Engineer: The target is the flagellar assembly factor FliW from an unclassified Candidatus Epulonipiscium: MFFVILIINFLISKRKDPVMQKIIRFNKGILGFEQYKDYLILEDESNGLYYLQVKEEPRIEFIILEPSLFKIHYDPEIHEDYFNDVQATSVDELVMYVIVKLAKNENDITVNMQAPLLINANKRLGTQVIVEGDKYKTREKLKYLLGGVLC

The starting minibinder, 93 residues long, is: MPGRTEAEIKEIVKEAREESKKRVKERRERRYKEVGEKYGFTEEEAKDLLIAQYELLFLLRGAAFKRLLEDNPDVDPEEAKEKFIETMDKVPP

Folding the sequences together gives this model.
């Protein structure tokens, strides 16, 4: 009982770590939404999801996940110019997210593994990357990335 | 005592997920109207968004629960199921 409560509460507590409502500037925008440059990263405390929300049009938002949640090793090859977009001198300055494509069936939920987001929170800069090669796809099944069999 | 087999973990996760789905369905329709009013969507659009968001949370928390069982062979599986269900009950569908 104690370990179950602690582990589940640890996951919830990490989601409760409030994302400061810092505006993150995407100077090149996000694919399909290039007109919008200013975004907020928000944690919804009721469900623990993270959102990337367009500041000037809050009804446009993306659900984002850290690839560290996946059982597969996500090791994309990223052109060094993208690090300049976010003024990074080290990868340690960056957090990586992938955008979720929702679906009404869990088997159809996908994530864009070809175009992750790089965020330099200290500089308040973000960029969307097109990873090198064809190893990673724009619509990879999330259920598979999480370890496949849940039922 | 050795850890649980993969088949045992799969069955525990399946039972917990099925029970959570059953408990959630009764409160769904109440939430569709509330969300529609909050975000300026029709009730049908709110329904579709809530179902899709619930499916994502269900998948993520199911995966976390499975890993809990895999990594902690001494956890009482019945207590762990109850906590997973409680966690899902607190999330708006």
């Amino acid at each position: 009982m104690f370990f179950v409560i602690l582990i589940i509460n640890f996951l919830i507590s990490k989601r409760k770590d409030p994302v400061m409502q810092k505006i993150i500037r995407f100077n090149k925008g996000i694919l399909g939404f290039e007109q919008y440059k200013d975004y907020l990263i928000l944690e919804d405390e009721s469900n623990g999801l993270y959102y990337l929300q367009v500041k000037e049009e809050p009804r446009i938002e993306f659900i984002i996940l850290e690839p560290s949640l996946f059982k597969i090793h996500y090791d994309p090859e990223i052109h060094e110019d993208y690090f300049n977009d976010v003024q990074a001198t080290s990868v340690d300055e960056l957090v990586m997210y992938v955008i979720v494509k929702l679906a009404k069936n869990e088997n159809d939920i996908t994530v864009n593994m070809q175009a992750p987001l790089l965020i330099n929170a200290n500089k308040r800069l973000g960029t969307q990357v097109i990873v090198e090669g064809d190893k990673y796809k724009t619509r990879e099944k999330l259920k598979y990335l999480l370890g496949g069999v849940l039922c | 005592m050795p850890g649980r087999t993969e088949a045992e973990i799969k069955e525990i996760v399946k039972e917990a997920r099925e029970e959570s789905k059953k408990r959630v369905k009764e409160r769904r329709e109440r939430r569709y109207k509330e969300v529609g009013e909050k975000y300026g969507f029709t009730e049908e659009e709110a329904k579709d968004l809530l179902i899709a968001q619930y499916e994502l949370l269900f998948l993520l928390r199911g995966a976390a629960f499975k890993r809990l069982l895999e990594d902690n062979p001494d956890v009482d599986p019945e207590e762990a199921k109850e906590k997973f269900i409680e966690t899902m009950d607190k999330v708006p569908p």

Where do they meet?

Analyst: Mostly along the binder's second helix. Its L56, L59 and L60 cover a hydrophobic patch formed by target L49, I63, L65, V100, L102, I109, L142 and L146. Target K71, K104 and E106 provide charges around the rim. The structures are computed, and every effect comes from comparing predicted interfaces rather than from measurement.

Engineer: The first round is R61K. Binder R61, on the second helix, hydrogen-bonds to the backbone of target N47. What happens?

Analyst: The predicted effect is neutral, so the starting design remains the incumbent. Lysine only grazes N47, and binder A52 loses contact with target A103. That hydrogen bond appears dispensable.

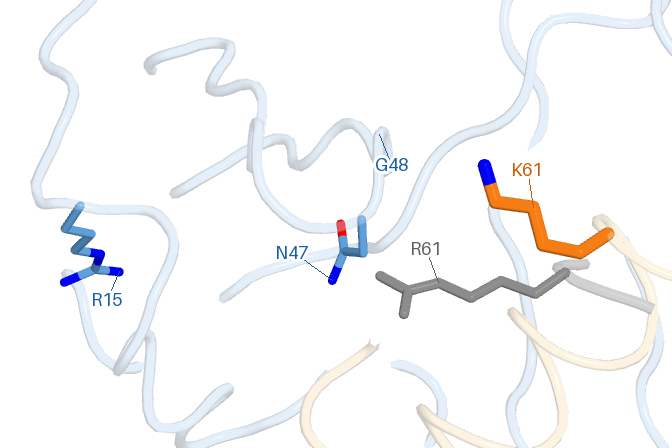
R61K beside target N47 and G48, with the old side chain gray, the new one orange and target residues blue. The close-ups each come from a single predicted structure, whose polar contacts are dashed; the discussion ignores those that don't recur across predictions.

Engineer: What about K10W in the first helix, where the lysine brushes target V149 and C151?

Analyst: Predicted binding is about the same, and K10 stays. The pose shifts, but tryptophan merely skims target G147 and G148, apparently finding nowhere to bury its ring.

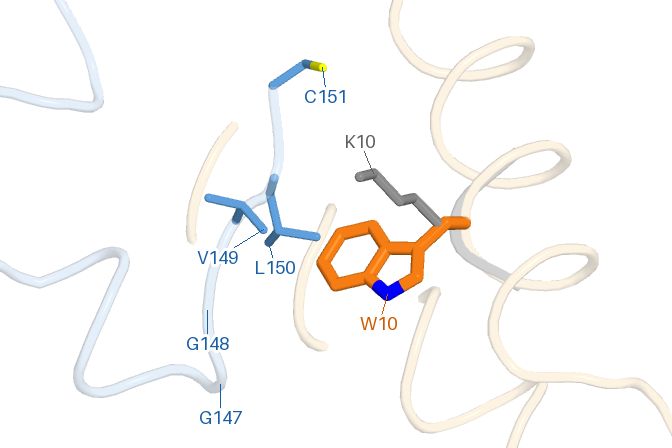
K10W near target G147, G148, V149 and C151.

Engineer: Next come I51T, E55S and P77A. On the second helix, I51 rests against target K104, while E55 contacts target K104 and N105 and hydrogen-bonds to the E106 backbone, close to that residue's negative charge. P77, in the third helix, has no stable contact.

Analyst: A predicted gain, and all three enter the incumbent. T51 still meets K104, S55 bonds to the K104 backbone and lies against E106, and A77 stays off the target. Binder P92 picks up target S46, while binder Q53 loses its hydrogen bond to target Y51. Relief of charge repulsion is plausible, but no substitution is isolated.

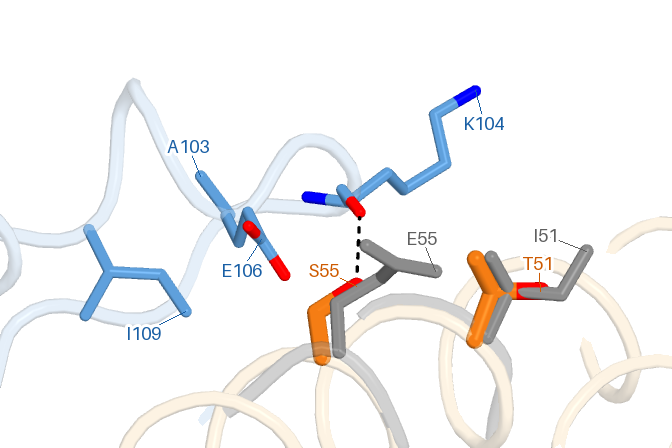
E55S and I51T near target K104 and E106, with the old binder laid onto the new pose.

Engineer: Then S55Q with R61Y, replacing the residues bonded to the backbones of target K104 and N47?

Analyst: There is no appreciable predicted change, so neither is kept. Q55 contacts K104 and bonds to the target E106 backbone, and Y61 retains the N47 bond. Position 55 seems able to accommodate a longer neutral side chain.

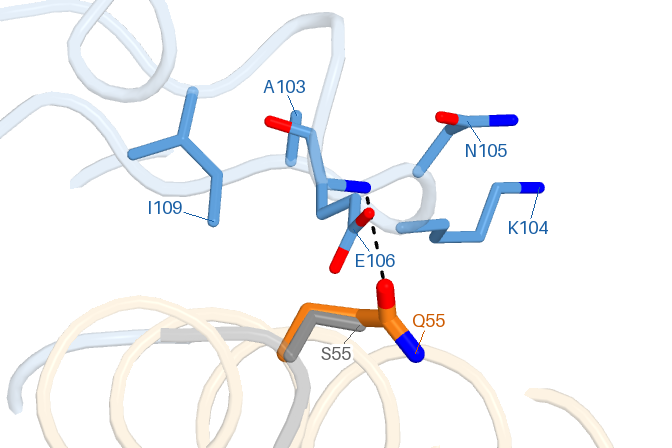
S55Q beside target K104, N105 and E106.

Engineer: How do L56I and L59H fare? L56 sits among target L49, I63, V100, L102 and I109, and L59 against target E106, L142, K143 and L146.

Analyst: They bring a large predicted loss and are dropped. No reliable pose emerges. Isoleucine's different branching or histidine's polarity may disrupt the hydrophobic packing, but the pair cannot tell us which.

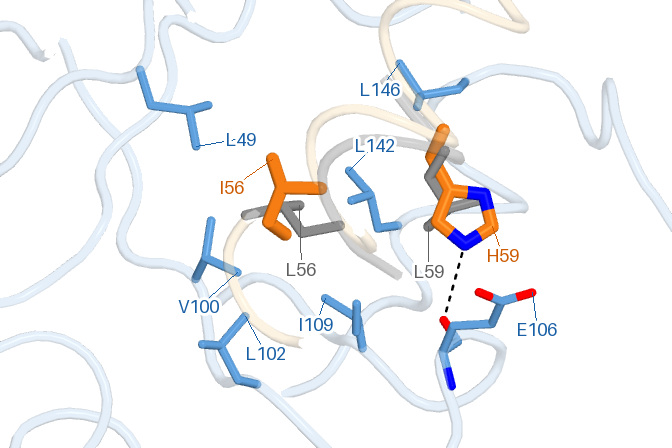
L56I and L59H among target L49, V100, L102, L142 and L146.

Engineer: And G62S, at a second-helix glycine with no consistent target contact?

Analyst: It is predicted to strengthen binding and is carried forward. Serine has no consistent contact here either, so contacts don't explain the gain. It may steady the helix, being less flexible than glycine.

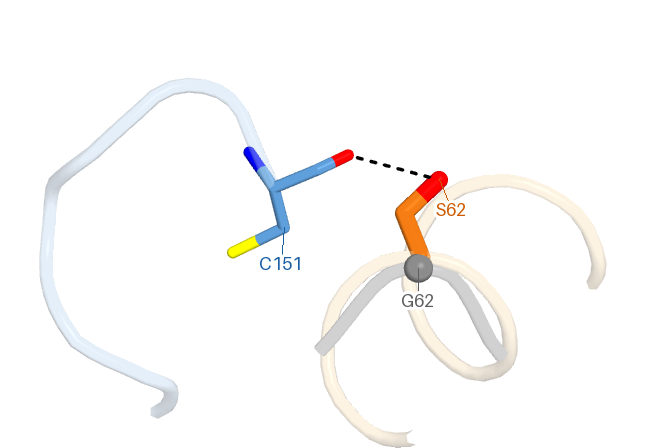
G62S near target C151.

Engineer: Now R17A. This first-helix arginine forms a salt bridge with target E106, touches target L150 and C151, and bonds to the C151 backbone, while lying near the target's positive K143.

Analyst: The predicted effect is negative, so R17 stays. Alanine holds none of those contacts. Binder K21 forms a bridge to E106 instead, which apparently cannot replace everything arginine supplies.

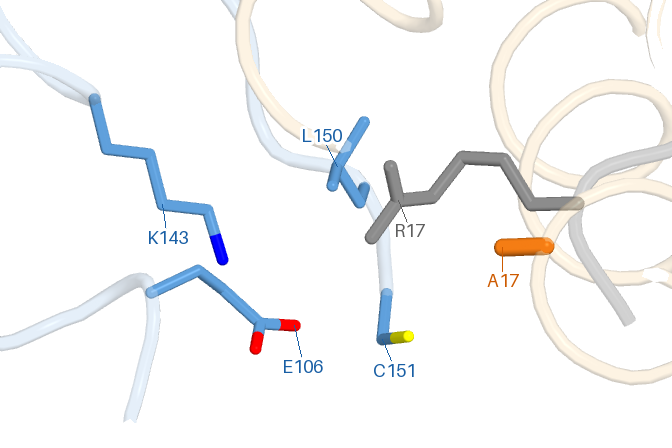
R17A with target E106, K143, L150 and C151.

Engineer: What of L49E, L59F and A63E, all on the second helix? Binder L49 has no regular partner, L59 meets target E106, L142, K143 and L146, and A63 touches L146.

Analyst: Together they are predicted to weaken binding, and the incumbent stands. F59 and E63 keep the same partners and E49 gains none, but the pose shifts and binder L60 leaves target L65. Extra bulk or charge beside L146 may displace the helix.

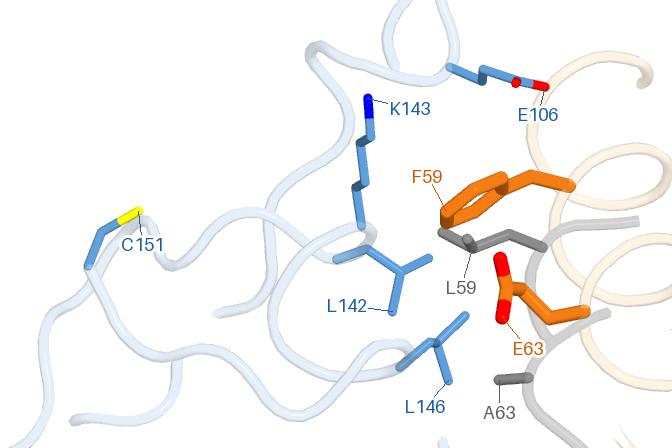
L59F and A63E near target E106, L142, K143 and L146.

Engineer: Take L56E alone, at the leucine surrounded by target L49, I63, V100, L102 and I109.

Analyst: The predicted loss is large, and leucine is retained. The variant cannot be placed confidently, probably because burying a carboxylate among hydrocarbon side chains strips away its water without offering a polar partner.

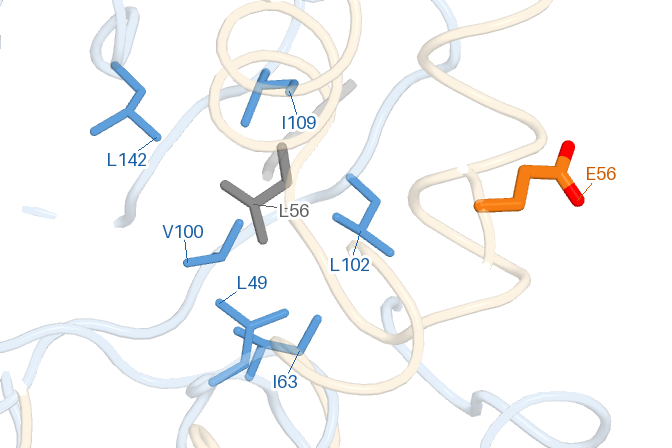
L56E laid onto the earlier pose, among target L49, I63, V100, L102 and I109.

Engineer: This round pairs K10I with L60F. K10 lightly touches target V149, and L60 rests on target L65 and L146.

Analyst: The predicted effect is strongly negative, so both are discarded. There is no dependable pose. Since position 10 tolerates tryptophan, crowding by F60 is the likelier cause, though it isn't isolated.

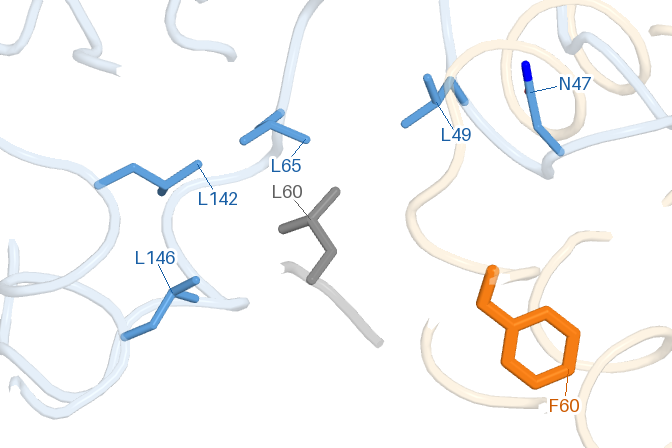
L60F laid onto the earlier pose, near target L49, L65 and L146.

Engineer: And binder L49F, L57I and L60K? L49 lacks a stable contact, second-helix L57 meets target N47 and the target's own L49, and L60 contacts target L65 and L146.

Analyst: They are predicted to weaken binding greatly, and none is kept. No trustworthy pose remains. A lysine charge in the hydrophobic patch is a likely cause, although the other substitutions may contribute.

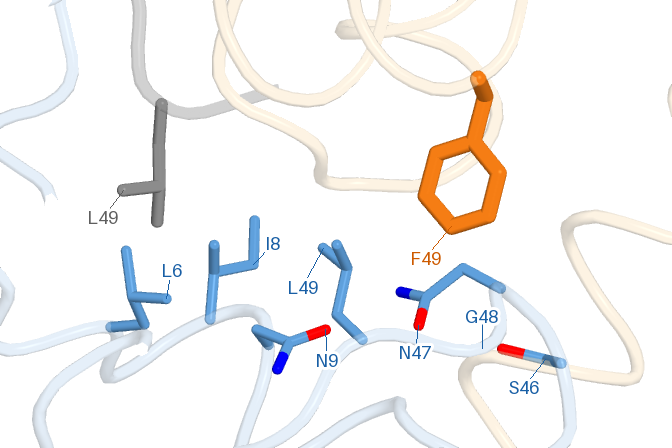
Binder L49F laid onto the earlier pose, near target I8, N9 and N47.

Engineer: What about S55W with S62G? S55 bonds to the target K104 backbone and touches target E106, while S62 has no settled partner.

Analyst: A predicted loss, so both serines stay. W55 keeps the bond and lies against target K104, N105 and E106, while G62 grazes target L150. Undoing the earlier gain at 62 could account for this, so tryptophan's own effect is unclear.

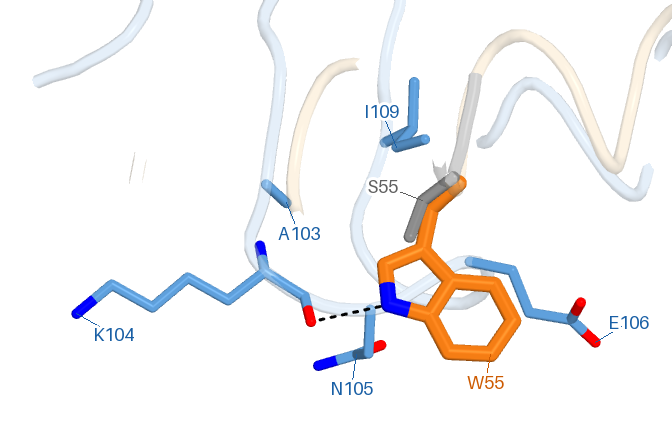
S55W beside target K104, N105 and E106.

Engineer: Next are L50Y and S55N. L50, on the second helix, has no persistent contact, and S55 again starts against target K104 and E106.

Analyst: The pair has a negative predicted effect and is set aside. N55 preserves serine's contacts, and Y50 finds none. Binder Q53 regains target Y51, but binder T51 loses K104 and binder L59 loses E106. Looser packing nearby may be responsible, through either substitution.

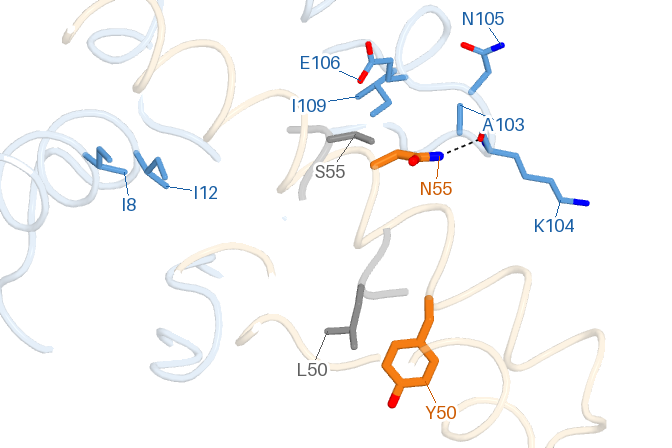
S55N and L50Y with target I8, I12, K104 and E106.

Engineer: What does L60H do alone, at the leucine against target L65 and L146?

Analyst: It causes a large predicted loss, leaving the incumbent in place. No convincing pose is found. Every variant replacing L60 fares similarly, suggesting that both leucine's shape and its hydrophobicity matter.

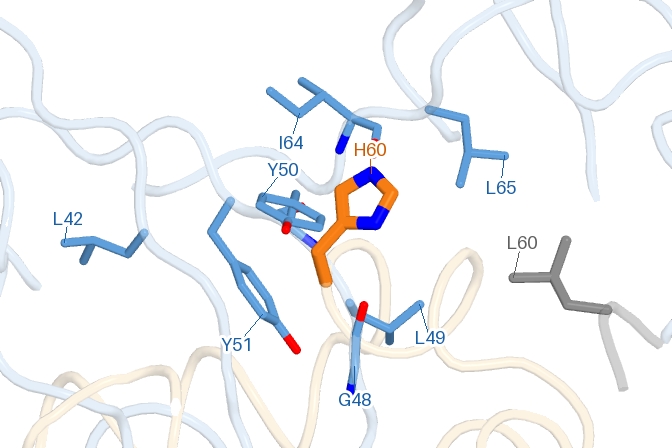
L60H laid onto the earlier pose, near target L49, Y51 and L65.

Engineer: Consider Y32F and K66V. First-helix Y32 makes no lasting contact, and second-helix K66 just reaches target V149.

Analyst: The predicted effect is positive, and both join the incumbent. F32 stays off the target, while V66 nestles against target V149 and L150. Binder E6 now meets V149, binder Y39 bonds to the target L11 backbone, and binder L50 contacts target I12. Valine plausibly suits its nonpolar neighbours, but Y32F could help indirectly.

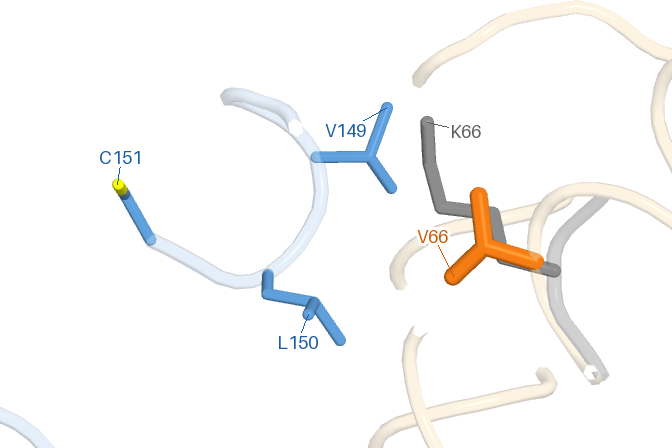
K66V beside target V149, L150 and C151.

Engineer: And L50I, now that this leucine touches target I12?

Analyst: It is predicted to weaken binding, so L50 stays. Isoleucine holds no stable contact, and binder Y39 also loses its packing against I12. Branching nearer the backbone may fit this spot less well.

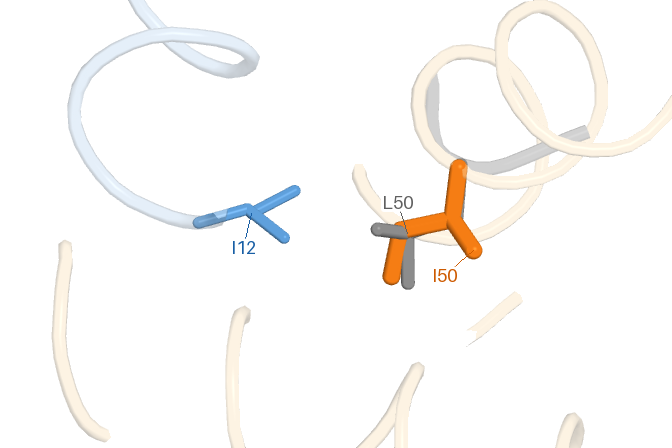
L50I beside target I12.

Engineer: Which design comes out best overall?

Analyst: The one carrying Y32F, I51T, E55S, G62S, K66V and P77A, with a confidently modelled interface and a large predicted gain over the start: MPGRTEAEIKEIVKEAREESKKRVKERRERRFKEVGEKYGFTEEEAKDLLTAQYSLLFLLRSAAFVRLLEDNPDVDAEEAKEKFIETMDKVPP

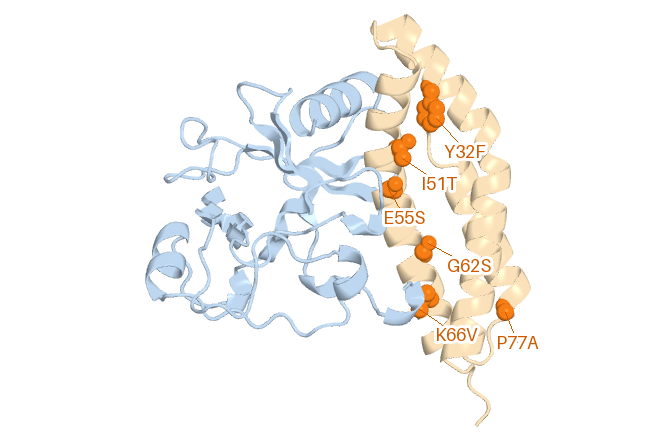
The final complex, with the target pale blue, the binder pale orange and side chains that differ from the start as orange spheres.

Engineer: So what does this target want from a binder?

Analyst: The predictions favor a helix presenting leucines at 56 and 60 to the hydrophobic patch, flanked by L57, L59 and a small A63, though those flanking positions change only in combinations. At the rim, they favor R17 bridging to target E106 and, less certainly, a neutral hydrogen-bonding residue such as serine at 55. Binder D48 and E70 pair with target K104 and K71, but their contributions are untested.

They also favor leucine at 50 against target I12, serine over glycine at 62, which touches target L150 in the final model, and probably valine at 66. They argue against charge at 56, aromatic or charged replacements at 60, and trimming R17 to alanine. Even swapping leucine for isoleucine can cost predicted binding, so side-chain shape needs as much attention as hydrophobicity.